Designing a nanobody against an ArsR family regulator

The binder covers a patch of helices and loops on an ArsR family transcriptional regulator from Comamonadaceae, a surface that combines hydrophobic side chains with a cluster of aspartates. All structures and binding outcomes here are computer predictions, not measurements.

Target sequence: MEPALSDALAGHDSTGRTSRTSPIPLNVAAGFLQAMASPVRLRVIAALRGQEKNVSQLLAEIPSSQPNMSQHLAMLHKAGIVKRRRQGASMYYSIADGDAGDMCLGVCAQIF

Starting nanobody: EVQLVESGGGLVQAGGSLRLSCVASGIDISKRAMAWYRQPPGNERDWVATIMSQLTFYADSVKGRFTVSRDNAKNTLYLQMNSLEPEDTATYYCWDWRTQIWGQGTLVTVSS

Folding the sequences together gives this model.
């Protein structure tokens, strides 16, 4: 059983009210998509599909500064799109396996 | 099997506060998009609030007064309701997006 993004948008009318079977309102869906709405964050998501990476590994693939990358990773983590695991002095990131991570992978499968 | 059980409803004076609980079993709520809905007497079920990871979303009618949160250790979703108004009178339902399952509801009555 998995919710698809299309199911999250189904049954919701333009007033923001949901019907008896409606999923998450469109303003909730828009807020989630806004968390992904950055070329840098989309490149991070692509780089983390199927593997975990630390900040140094991400910076090797994605032009940015360490503070900017850390800020983008914090935004993705807050949205539940990525999870993190500490190993020694390094923090490793990967796509989270909850609802937000699953929705992100579903959207990315349609784009990339 | 997923079950959602709401509690904490009751009679409260306008301006008062109440906290609703939704105890979940069969799912790990820390990874779920979950929501509160309410059904005023004689009306359709309306969206109240959603939590997804650390992101929270609220209907305009409750912003600043209601707070959705969760306690992952107790696998429990909360709705803190402050500055209650008679228009908040409704049966409140907990909802899990992935399974589309509703709780049984808990009645909140706000008297003027």
């Amino acid at each position: 059983m998995e919710p698809a993004l299309s199911d999250a948008l189904a049954g919701h009318d333009s007033t923001g009210r949901t019907s008896r079977t409606s999923p998450i309102p469109l303003n909730v869906a828009a807020g989630f998509l806004q968390a992904m709405a950055s070329p840098v964050r989309l490149r991070v998501i692509a780089a983390l599909r199927g593997q975990e990476k630390n900040v140094s590994q991400l910076l090797a693939e994605i032009p940015s500064s360490q503070p900017n990358m850390s800020q983008h990773l914090a935004m993705l983590h807050k949205a539940g799109i990525v999870k993190r695991r500490r190993q020694g002095a390094s923090m490793y990131y990967s796509i989270a396996d909850g609802d937000a991570g699953d929705m992100c992978l579903g959207v990315c499968a349609q784009i990339f | 099997e997923v079950q959602l059980v709401e509690s904490g409803g009751g009679l409260v004076q306008a301006g008062g506060s109440l906290r609703l609980s939704c105890v979940a079993s069969g799912i790990d709520i820390s990874k779920r998009a979950m929501a509160w809905y309410r059904q005023p007497p004689g009306n359709e079920r309306d969206w109240v609030a959603t939590i997804m990871s650390q992101l929270t979303f609220y209907a305009d009618s409750v912003k600043g007064r209601f707070t959705v949160s969760r306690d992952n250790a107790k696998n429990t979703l909360y709705l803190q309701m402050n500055s209650l108004e008679p228009e908040d009178t409704a049966t409140y339902y907990c909802w899990d997006w992935r399974t589309q399952i509703w709780g049984q509801g808990t009645l909140v009555t706000v008297s003027s």

Residues are numbered sequentially along each chain, not by an antibody scheme. Every mutation is made in the template, meaning the best nanobody so far, and the target's residues are identified as such.

1. Would Gln54 to Tyr, Trp95 to His and Arg98 to Phe be a gain or a loss for binding? Gln54 makes a backbone hydrogen bond with target Lys78, Trp95 grazes target Ser22, and Arg98 forms salt bridges with target Asp99 and Asp102. A predicted loss. No reliable pose emerges, so the cause is uncertain, though removing a positive charge beside two aspartates may contribute.

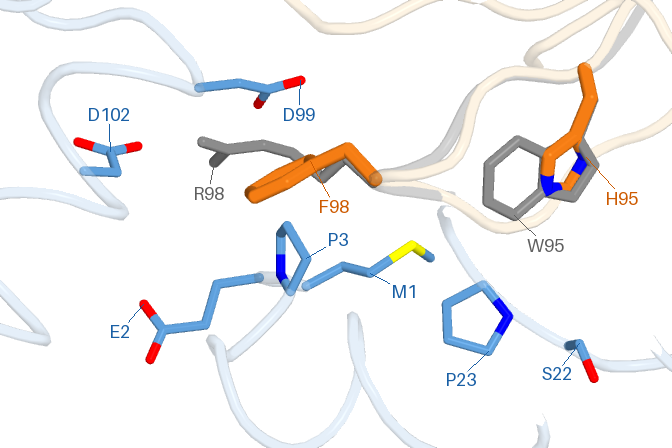
Arg98 to Phe and Trp95 to His, overlaid on the template's pose near target Ser22, Asp99 and Asp102, with old side chains gray, new ones orange and target residues blue. In every panel, a dashed line is a polar contact in that particular model; the text goes by what most predictions agree on, which may be fewer bonds.

2. Can Trp97 to Ile out-bind the template? In CDR3, Trp97 rests against target Ile24, Asp99 and Met103. No, it is predicted to fall short. The variant cannot be placed with confidence, but isoleucine may be too small to replace the broad ring.

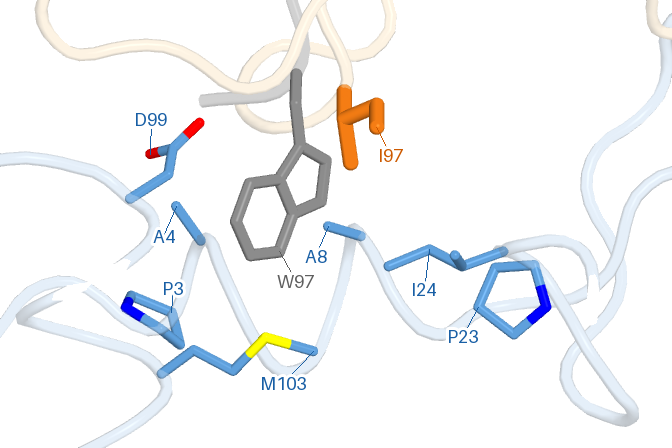
Trp97 to Ile, with target Ile24, Asp99 and Met103.

3. Does the nanobody bind better with Ala33 to Trp? This CDR1 alanine touches target Asp99 and hydrogen-bonds to it through its backbone. Yes, predicted binding improves, and this becomes the template. Trp33 keeps the bond and also reaches target Ile24, Phe32, Ala100 and Met103. The added hydrophobic contact probably outweighs the loss of binder Ser53's hydrogen bonds to the target backbone.

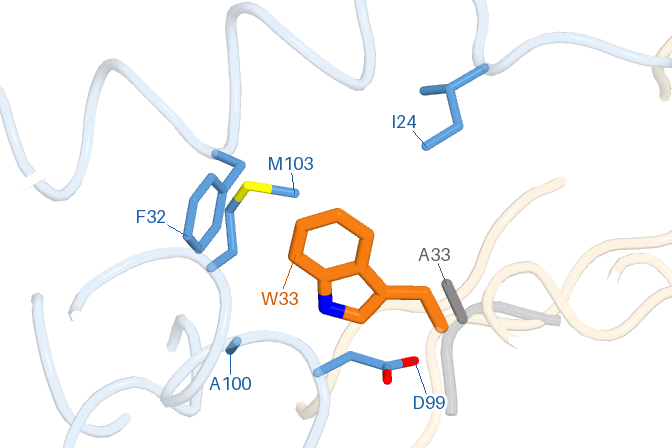
Ala33 to Trp, with target Ile24, Phe32, Asp99, Ala100 and Met103.

4. Ser53 to Gly makes a better binder: agree or disagree? This CDR2 serine now only brushes target residues His77 through Gly80. Agree, it binds better in the model and is carried forward. Glycine's contacts are just as faint and do not explain the gain; its flexibility may ease the loop's turn.

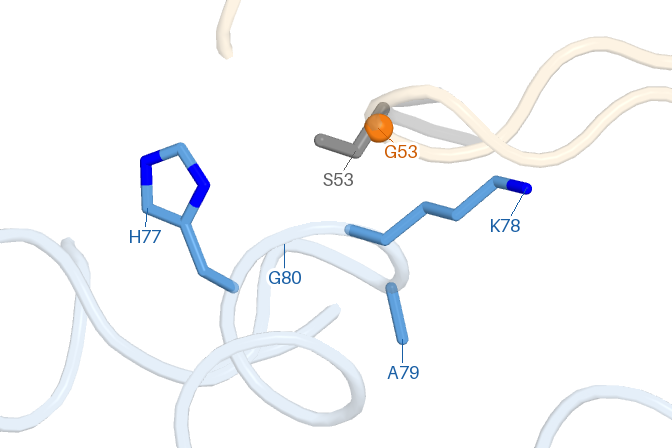
Ser53 to Gly, with target His77, Lys78, Ala79 and Gly80.

5. Is a design with Thr50 to Gly, Gln54 to Glu and Phe57 to Tyr worth synthesizing for tighter binding? In CDR2, Thr50 touches target Val28, Gln54 holds target Lys78, and Phe57 covers target Val28 and Gly31. No, it is expected to bind worse. Glu54 keeps its contacts and Tyr57 adds target Asn27, but binder positions 50 and 47 both let go of target Val28. No single mutation can be blamed.

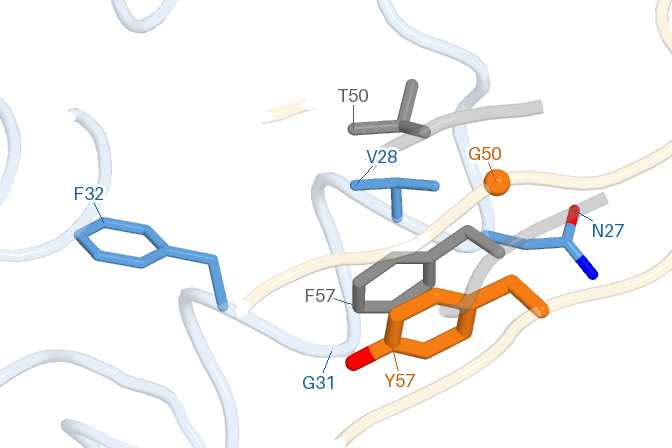
Phe57 to Tyr and Thr50 to Gly, with target Asn27, Val28 and Gly31.

6. Arg32 to His, Trp33 to Lys and Gly53 to Tyr leave binding about equal: true or false? Arg32 grazes target Asp99, Trp33 spans the hydrophobic patch around target Ile24 and Met103, and Gly53 skims target Lys78 through Gly80. False; predicted binding is far worse. There is no dependable pose, but a charge on that patch or bulk in the turn could be costly.

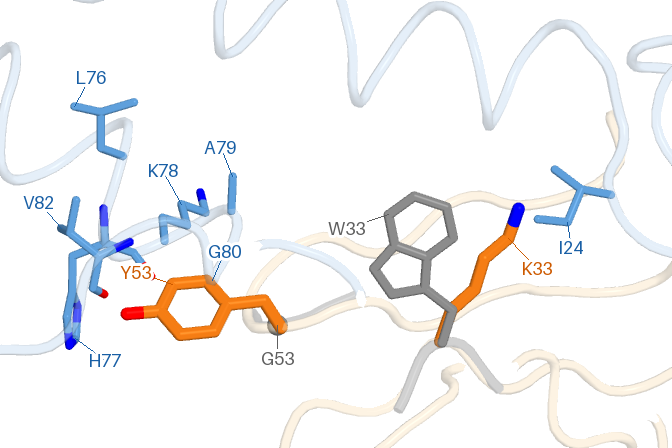
Trp33 to Lys and Gly53 to Tyr, overlaid on the template's pose near target Ile24 and Leu76 through Gly80.

7. Would Trp33 to Ile, Met52 to Ile and Phe57 to Tyr be a gain or a loss? Trp33 covers the hydrophobic patch, Met52 meets target Val28 and Phe32, and Phe57 lies over target Val28 and Gly31. A predicted gain, and all three enter the template. The pose shifts, with Ile33 retaining target Asp99 and Met103 while Ile52 and Tyr57 keep their predecessors' partners. Compact branched side chains may fit together better, though the credit cannot be divided.

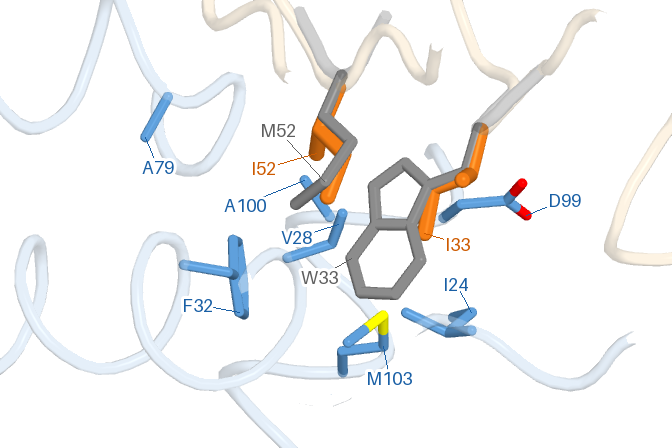
Trp33 to Ile and Met52 to Ile, with target Val28, Phe32, Asp99 and Met103.

8. Can Tyr57 to Val out-bind the template? The tyrosine sits against target Val28 and Gly31. No, it falls far short in the prediction. The binder shifts, and valine touches target Asn27 and Val28 but misses Gly31. Glycine leaves a flat spot on a helix, which a ring probably covers better.

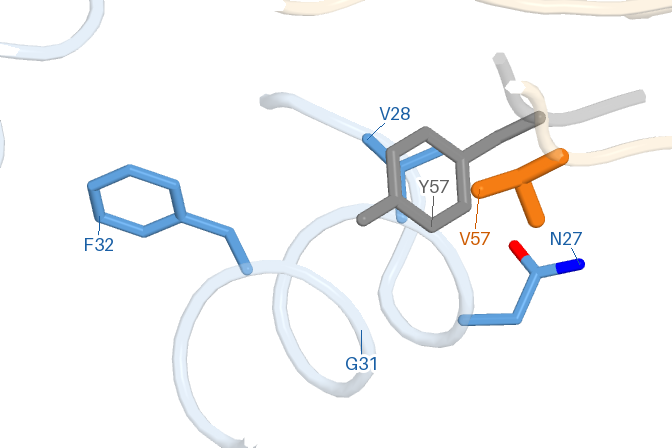
Tyr57 to Val, with target Asn27, Val28 and Gly31.

9. Does the nanobody bind better with Ile33 to His? Ile33 contacts target Asp99 and Met103. No, computed binding is worse. Histidine keeps the backbone hydrogen bond to target Asp99 but trades Met103 for Ile24. Its polar ring likely suits these greasy neighbors less well.

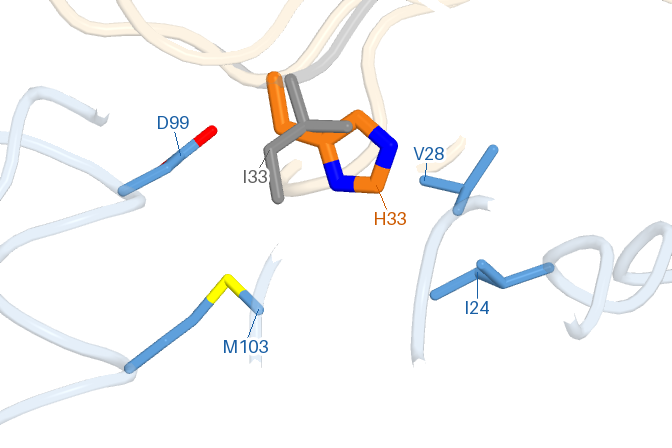
Ile33 to His, with target Ile24, Asp99 and Met103.

10. Ile33 to Tyr makes a better binder: agree or disagree? Again the isoleucine starts against target Asp99 and Met103. Disagree; it is predicted to bind far worse. Tyrosine keeps both partners and adds target Ile24 as the pose shifts. The contacts alone do not explain the drop, but its shape or polar hydroxyl may fit poorly.

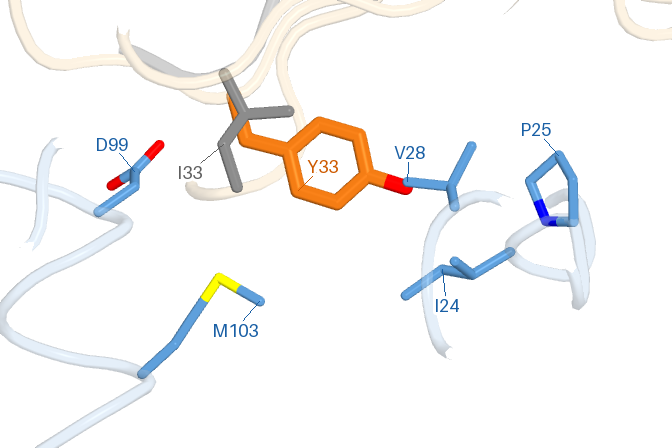
Ile33 to Tyr, with target Ile24, Pro25, Asp99 and Met103.

11. Is Arg32 to Lys worth synthesizing for tighter binding? This CDR1 arginine makes only glancing contact with target Asp99. Probably not; predicted binding looks unchanged, so the template stays. Lysine forms a salt bridge with target Asp99, but the pose shifts and packing is lost between Ile33 and target Met103, and between Arg98 and target Asp99. These effects may cancel.

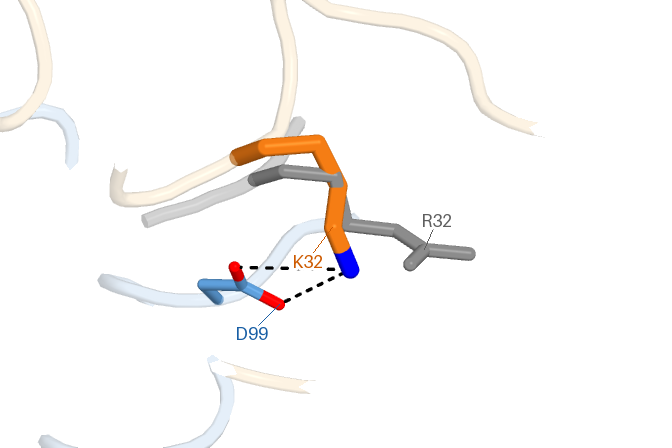
Arg32 to Lys, with target Asp99.

12. Lys31 to Asn leaves binding about equal: true or false? In CDR1, Lys31 forms a salt bridge with target Asp97 and a backbone hydrogen bond with target Asp99. False; the variant binds worse in the model. In a shifted pose, asparagine keeps the backbone bond and adds a hydrogen bond to target Asp97's backbone. Losing the charge pair probably matters more, even though binder Asp46 gains one with target Arg17.

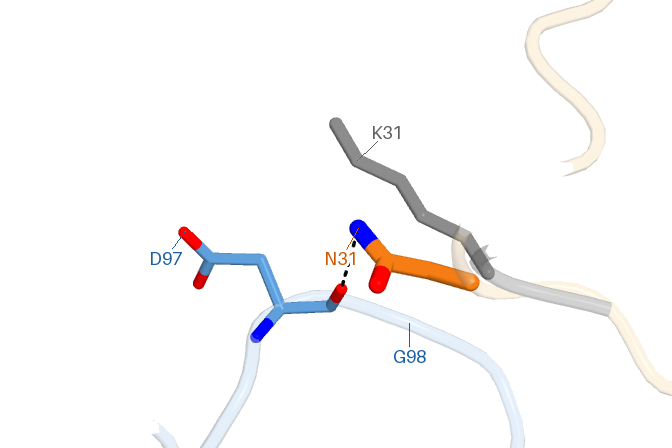
Lys31 to Asn, with target Asp97 and Gly98.

13. Would Ile52 to Phe be a gain or a loss? Ile52 nestles against target Val28 and Phe32. A large predicted loss. The ring also reaches target Ala100 and Met103, and Gln54 gains a hydrogen bond to target His77, but Ile33 loses target Met103. The larger side chain may crowd its neighbor.

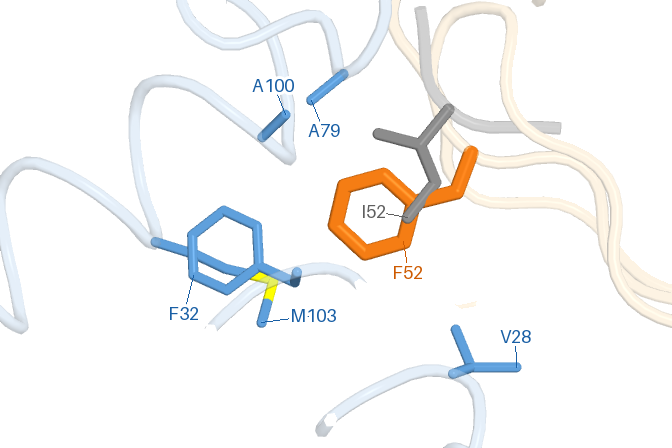
Ile52 to Phe, with target Val28, Phe32, Ala100 and Met103.

14. Can Thr50 to Gly alone out-bind the template? The threonine leans on target Val28. Yes, it is predicted to, and it is carried forward. Glycine hardly reaches target Val28 and Trp47 loses it, while Tyr57 gains target Asn27 and Trp95 gains target Pro25. The freed space may let the binder settle, despite bringing its Arg45 near target Arg20. This mutation was also part of design 5, so a losing combination can contain a useful change.

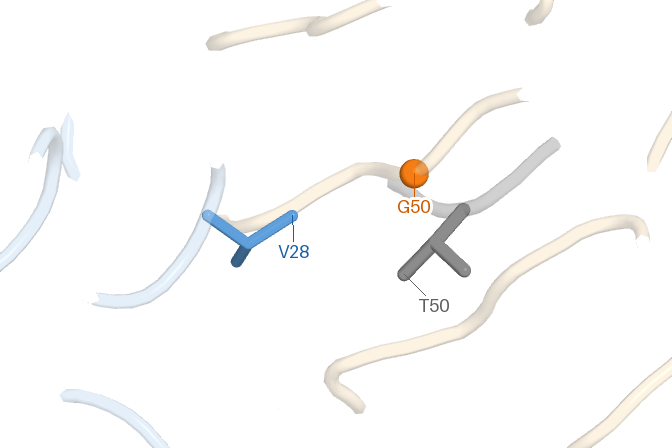
Thr50 to Gly, with target Val28.

15. Does the nanobody bind better with Gln54 to Glu? Gln54 lies against target Lys78, and their backbones share a hydrogen bond. No, predicted binding is about the same, and the template keeps glutamine. Glutamate makes the same contacts without forming a salt bridge, which may be why its charge adds nothing.

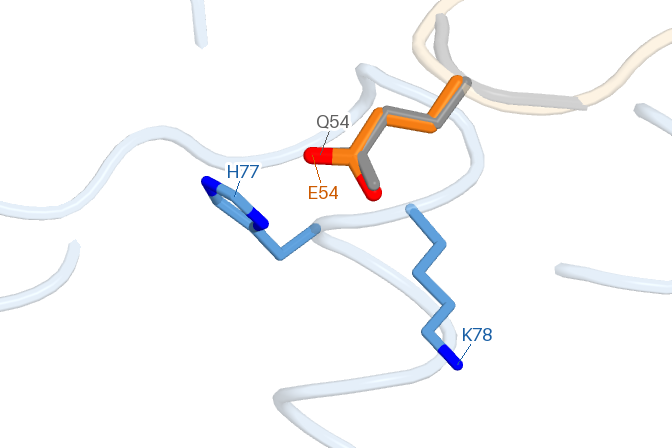
Gln54 to Glu, with target His77 and Lys78.

16. Ile29 to Val, Arg32 to Ser and Ile52 to Phe make a better binder: agree or disagree? Ile29 has no lasting target contact, Arg32 brushes target Asp99, and Ile52 now meets target Val28, Phe32 and Ala100. Disagree; computed binding is far worse. These positions keep the same contacts, but Ile33 again loses target Met103. Design 13 makes Phe52 the likeliest cause, although the other mutations may contribute.

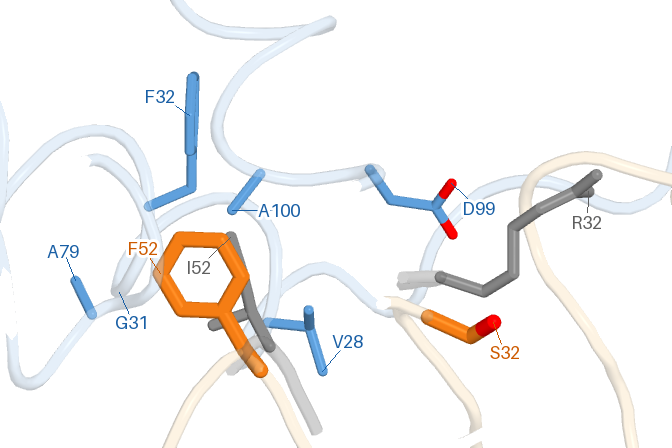
Ile52 to Phe and Arg32 to Ser, with target Val28, Phe32, Asp99 and Ala100.

The best overall is design 14, which differs from the start by Ala33 to Ile, Thr50 to Gly, Met52 to Ile, Ser53 to Gly and Phe57 to Tyr. It is predicted to bind far better than the starting nanobody, with a confidently modelled interface.

Final nanobody: EVQLVESGGGLVQAGGSLRLSCVASGIDISKRIMAWYRQPPGNERDWVAGIIGQLTYYADSVKGRFTVSRDNAKNTLYLQMNSLEPEDTATYYCWDWRTQIWGQGTLVTVSS

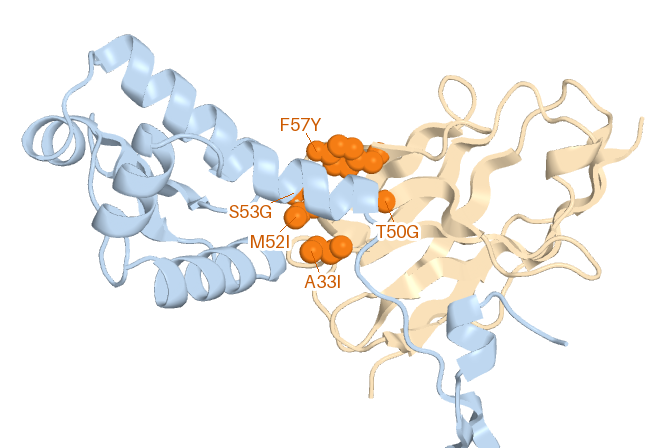
The final complex, with the target pale blue, the binder pale orange and side chains that differ from the start as orange spheres.

Against the target's hydrophobic patch of Ile24, Val28, Phe32 and Met103, the predictions favor well-fitted nonpolar side chains on the binder: isoleucine at 33 and 52, and tryptophan at 97. They favor an aromatic ring at binder position 57 over target Gly31, and glycine at binder positions 50 and 53. Positive charges suit the target's aspartates, as supported directly for binder Lys31 and less directly for Arg98, while binder positions 31, 33 and 54 supply backbone hydrogen bonds. The predictions argue against polar side chains at 33, phenylalanine at 52, smaller replacements for the rings at 57 and 97, and removing the charge at 31.